Side-chain replacements in a minibinder against a DjlA domain protein

The target was a co-chaperone DjlA N-terminal domain-containing protein from Saprospiraceae.

Target sequence: MDQDLGLLSKDELTQLEDAFAYITILIAGADGKIDEKEITWAEKIAHIRTFAGDERLKAFHEAVDQNLHSRIETLISELPKDVSSRSKMISEKLAQLNPVLSSLDSYIGAYLYKGFLTFAERVAKSSGGFLSFFTISPEERKWIGLPMLNAIFYDEGEEE

Starting sequence of the minibinder: MKIFDILEDALLQADNARDRGGSSAGYEALLRFAENYERTVPLTPSERRRMRAMIRAIRARIAQ

All structures and binding effects here were computed rather than measured, and they may be mistaken.

The first variant carried M1S, and its predicted binding was much weaker than that of the starting design, our initial baseline. M1, in the loop at the binder's N-terminus, had rested against the target's Y107 and Y111. Serine is probably too short and polar to cover those rings, although the variant gave no reliable pose in which to check.

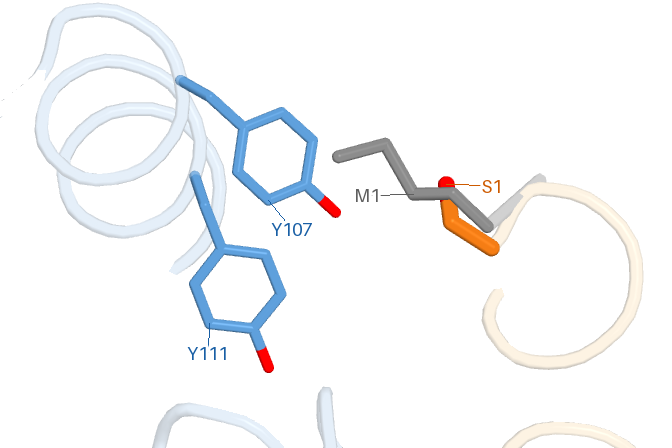
M1S near target Y107 and Y111, with the variant laid onto the earlier pose, the old side chain in gray, the new one in orange and target residues in blue. In every panel, a dashed line is a polar contact in that particular model; the text follows the consensus of the predictions, so the two can differ.

F4M, in the binder's first helix, was expected to reduce affinity sharply. F4 had only grazed the target's A52, and the methionine variant could not be placed with confidence. So marginal a contact does not explain so large an effect.

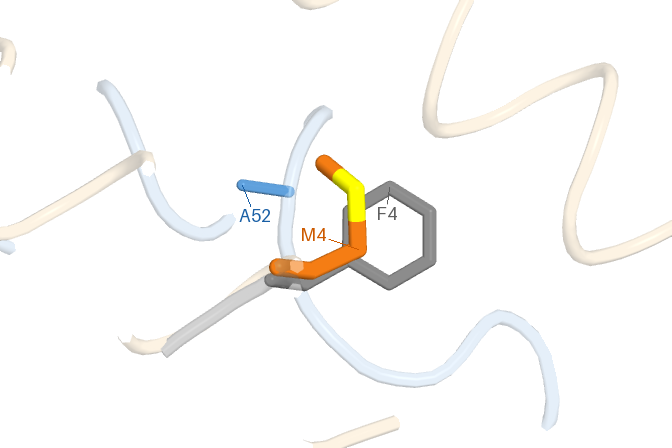
F4M beside target A52, with the variant overlaid on the earlier pose.

With M54N, in the third helix, predicted binding was far weaker. The binder's M54 had lain against the target's F51, a natural partner for a flexible, nonpolar side chain. No trustworthy pose emerged with asparagine, whose shorter, polar amide may have been a poor match for that ring.

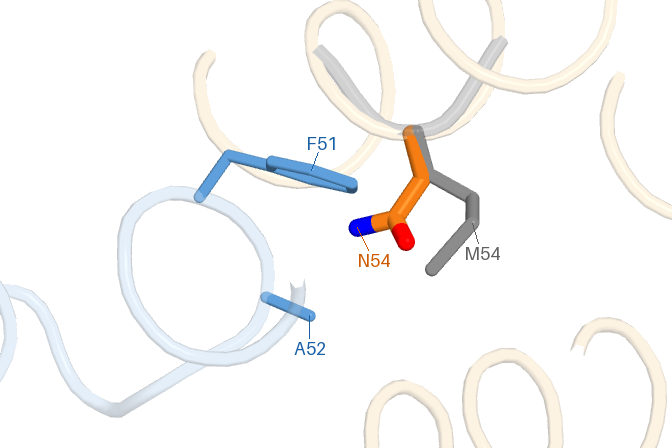
M54N with target F51 and A52, the variant superposed on the earlier pose.

The replacement D9S, in the first helix, was expected to reduce affinity greatly. The binder's D9 had formed a salt bridge with the target's R122, as had its neighbors D5 and E8. The variant's pose was uncertain, but serine has no charge to offer, and the acidic neighbors apparently could not make up for it. The starting design remained the baseline.

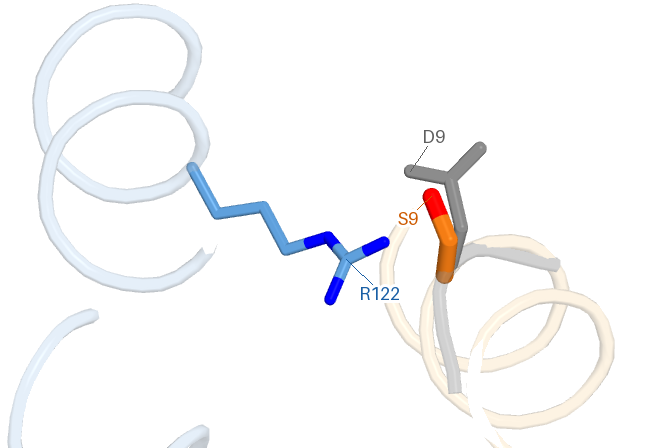
D9S and target R122, with the variant laid over the earlier pose.

Further along that helix, D15M gave stronger predicted binding. The binder's D15 had touched the target's K44 and formed a salt bridge with it. Methionine gave up the charge pair but kept the contact and also reached the target's I48. Elsewhere, the binder's L11 and M54 picked up the target's F51 and A52, respectively, and the binder's R18 no longer sat near the like charge of K44, though some packing against the target's E55 was lost.

Lysine has a long hydrocarbon stem beneath its charge, and nonpolar contact there may have been worth more than the salt bridge. This variant became the baseline.

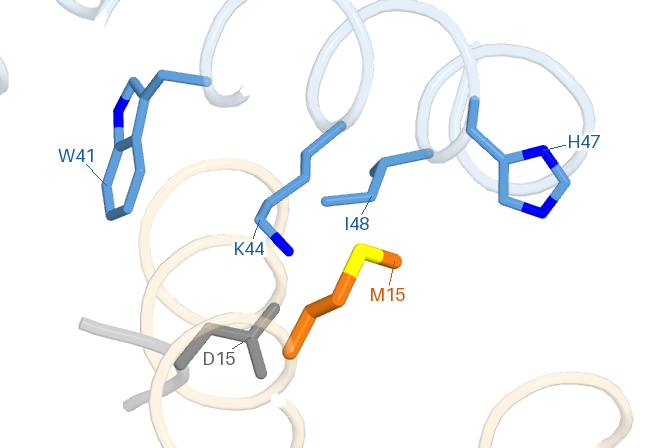
D15M among target W41, K44, H47 and I48.

Next door, N16R was expected to enhance affinity. The binder's N16 had leaned on the target's W41. Arginine did the same, while also hydrogen bonding to the target's K125 backbone and to S132. The pose shifted: the binder's D5 traded a salt bridge with the target's K114 for one with R122, the binder's R20 met the target's G129, and M15 left I48. Arginine's long stem and hydrogen-bonding tip plausibly let it span the ring and the polar groups beyond. The baseline now held both D15M and N16R.

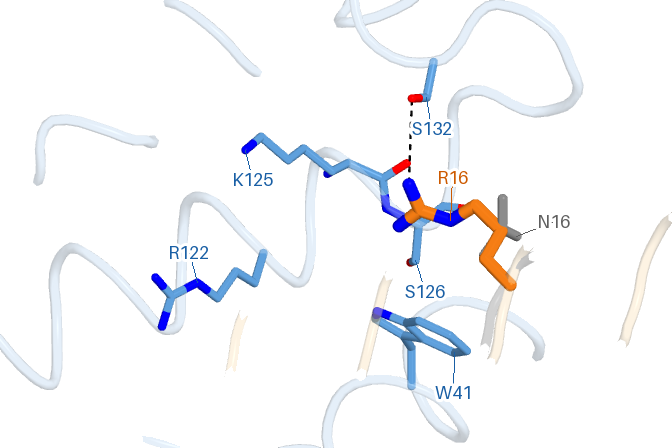
N16R with target W41, R122, K125, S126 and S132, the old binder laid onto the new pose.

For D9W, predicted binding was much weaker. The binder's D9 had both touched the target's R122 and paired with its charge. Tryptophan lay against R122 and the target's K125, but the salt bridge was gone, as was the contact between binder R20 and target G129. Taken with the serine result, this suggested that the negative charge mattered more here than size.

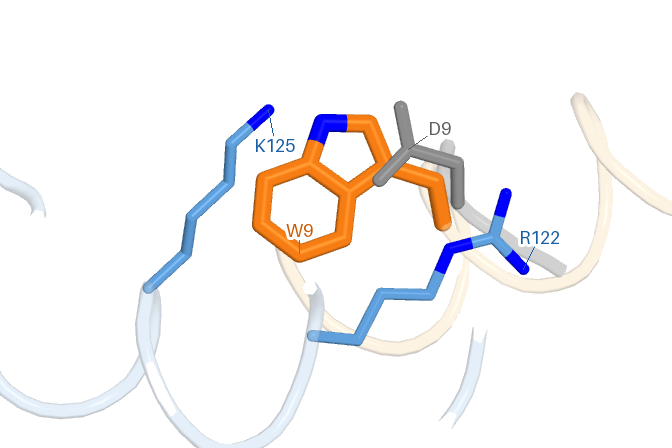
D9W alongside target R122 and K125.

F4M, tried now on the updated baseline, was expected to reduce affinity. Methionine sat more fully against the target's A52 than phenylalanine had, while the binder's R20 lost the target's G129. Closer local contact was thus no guarantee of a gain. The phenylalanine may help support the binder's own fold, but the interface contacts left the cause open.

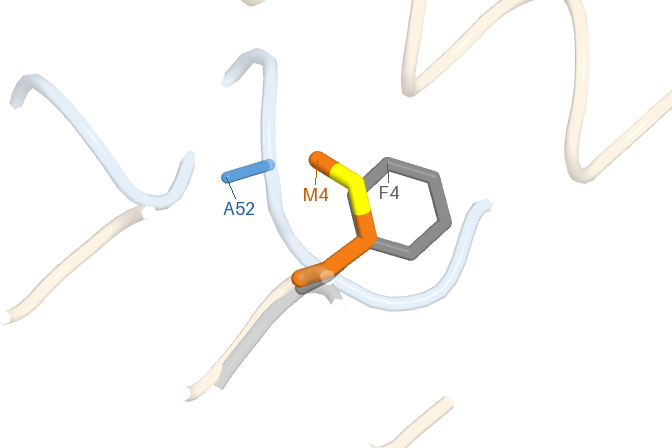
F4M next to target A52.

R16M left predicted binding far weaker, and the variant had no dependable pose. Methionine could in principle cover the target's W41 as the arginine stem had done. Its side chain cannot, however, donate hydrogen bonds like those R16 had made to the target's K125 backbone and S132.

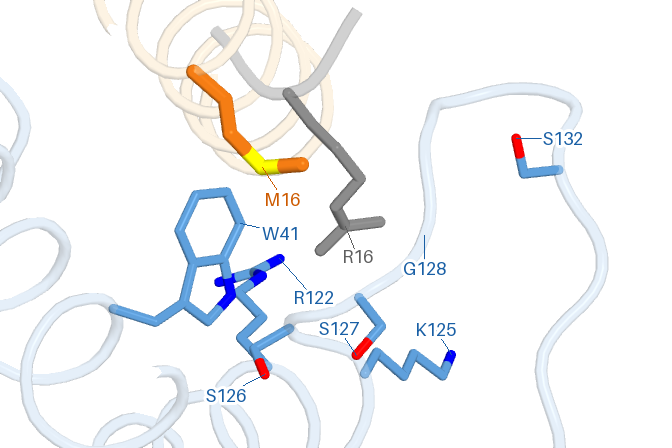
R16M with target W41, R122, K125, S126, S127, G128 and S132.

In the third helix, S46P was expected to reduce affinity substantially. The binder's S46 had hydrogen bonded to E55, in a loop of the target, and proline only brushed that residue. The binder's M54 gained the target's A52, but D9 lost its packing on the target's R122, and R20 came away from the target's G129 and F130. The missing hydroxyl was a likely cause, though proline's rigid backbone may also have contributed.

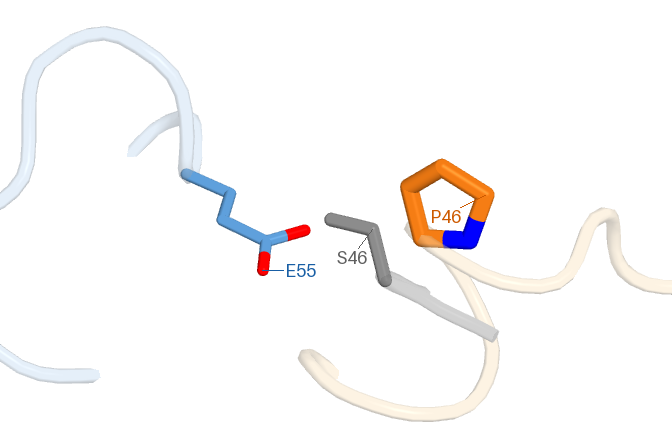
S46P near target E55.

Predicted binding was also much weaker with R16T. Threonine still touched the target's W41, but the hydrogen bonds to K125 and S132 disappeared. The pose shifted, and several changes that had come with arginine were reversed: the binder's D5 went back from the target's R122 to K114, M15 regained I48, and R20 left G129. A polar group was apparently not enough on so short a side chain.

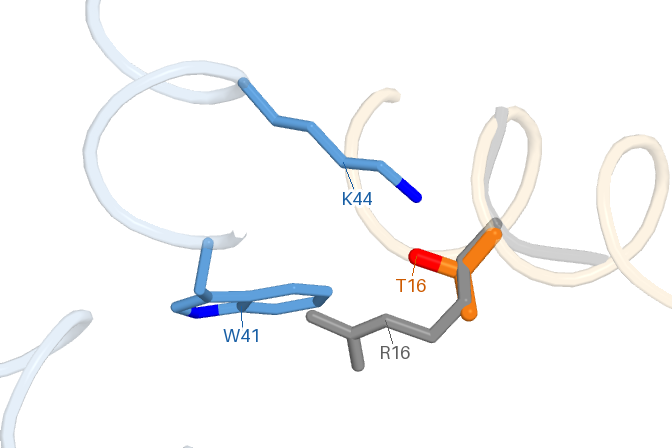
R16T with target W41 and K44, the old binder overlaid on the new pose.

The variant with R16Y was expected to reduce affinity by a wide margin. Where arginine had linked the target's W41, K125 and S132, tyrosine yielded no convincing arrangement of the complex. It has a hydroxyl, but a stiff ring may be unable to deliver it to the same partners.

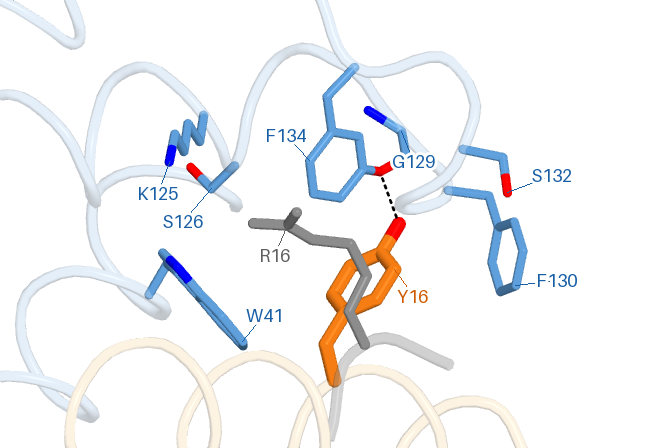
R16Y amid target W41, K125, S126, G129, F130, S132 and F134.

With R16W, predicted binding was again far weaker, and the pose was unresolved. Tryptophan is large and can donate a hydrogen bond, yet it did not stand in for arginine beside the target's W41. Across the residues tried here, arginine's combination of reach, flexibility and a charged, hydrogen-bonding tip seemed to be what counted. The baseline kept R16.

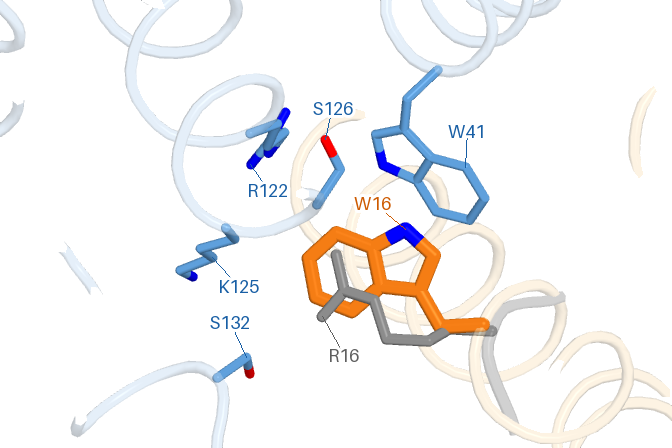
R16W with target W41, R122, K125, S126 and S132, the variant laid onto the earlier pose.

L12F, in the first helix, was expected to reduce affinity steeply. The binder's L12 had nestled among the target's W41, I45, I48 and R122. Phenylalanine exchanged I48 for S126 and kept the others. Around it, the binder's D19 lost a salt bridge with the target's K44, and D5 switched from R122 to K114. The larger, flatter ring probably fitted this spot less well and unsettled the nearby charge pairs.

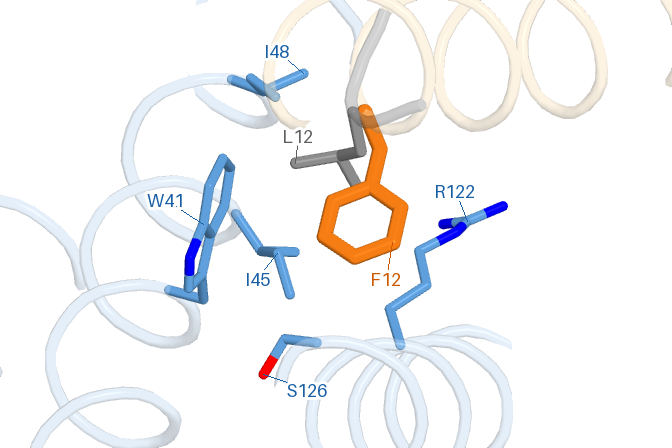
L12F surrounded by target W41, I45, I48, R122 and S126.

A57Y, in the third helix, made predicted binding much stronger. Both the old alanine and the new tyrosine touched the target's F51, and the only change elsewhere was that the binder's E8 drew away from the target's I48. With no new partner to explain the gain, a reasonable inference was that an aromatic ring covered F51 better than a methyl group could. A57Y joined the baseline.

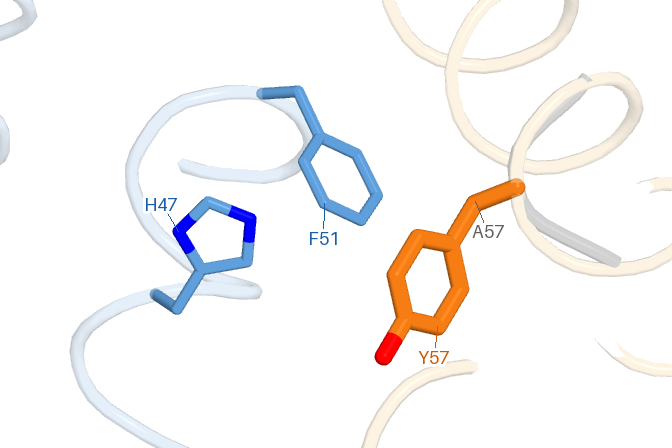
A57Y beside target H47 and F51.

Back in the first helix, E8N was expected to reduce affinity severely. The binder's E8 had lain against the target's R49 and R122 and formed salt bridges with both. Asparagine is shorter and neutral, so it presumably could not tie those arginines together, although no credible pose was obtained. The baseline stayed as it was.

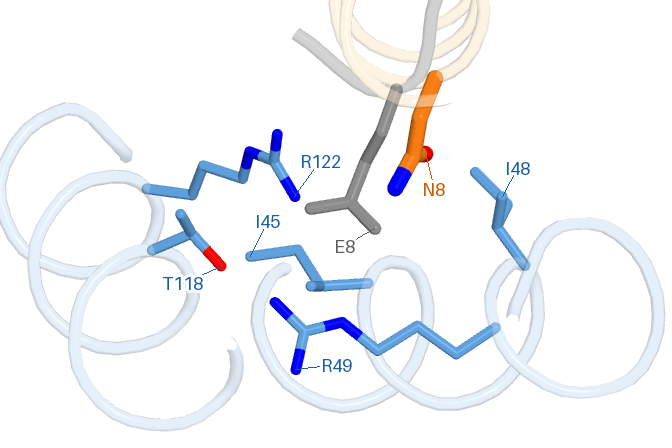
E8N with target I45, I48, R49, T118 and R122.

The best design overall therefore carried D15M, N16R and A57Y. Its modelled interface was a confident one, and its predicted binding was much stronger than at the start.

Final sequence: MKIFDILEDALLQAMRARDRGGSSAGYEALLRFAENYERTVPLTPSERRRMRAMIRYIRARIAQ

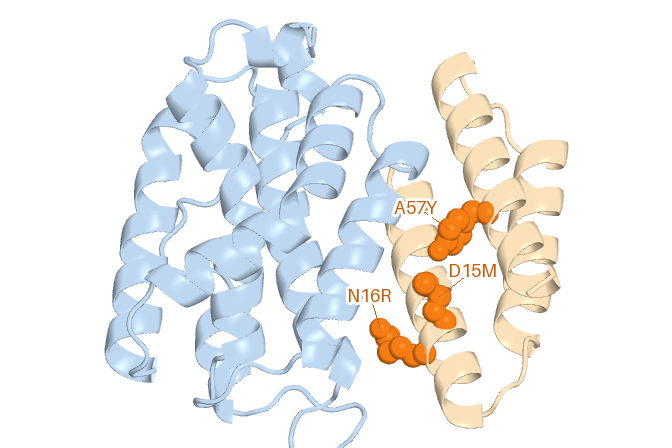
The whole final complex, with the target in pale blue, the binder in pale orange and the side chains that differ from the start as orange spheres.

Taken together, the predictions favored acidic residues facing the target's R49 and R122, namely the binder's E8 and D9, supported by D5. Beside them, they favored leucine at 12 against the target's W41 and I45, methionine at 15 along K44, and arginine at 16. In the final model that arginine lay against the target's W41 and S126, and its earlier hydrogen bonds were not evident, so its exact partners were less certain than the preference for it. On the third helix, they favored covering the target's F51 with methionine at 54 and tyrosine at 57, and keeping serine at 46 to hydrogen bond with the target's E55.

The predictions argued against removing the charge at 8 or 9, putting a bulkier ring at 12, and using short, nonpolar or aromatic substitutes for arginine at 16. They also disfavored proline at 46, small polar residues in place of M1 or M54, and methionine in place of F4, even though that phenylalanine made little contact with the target.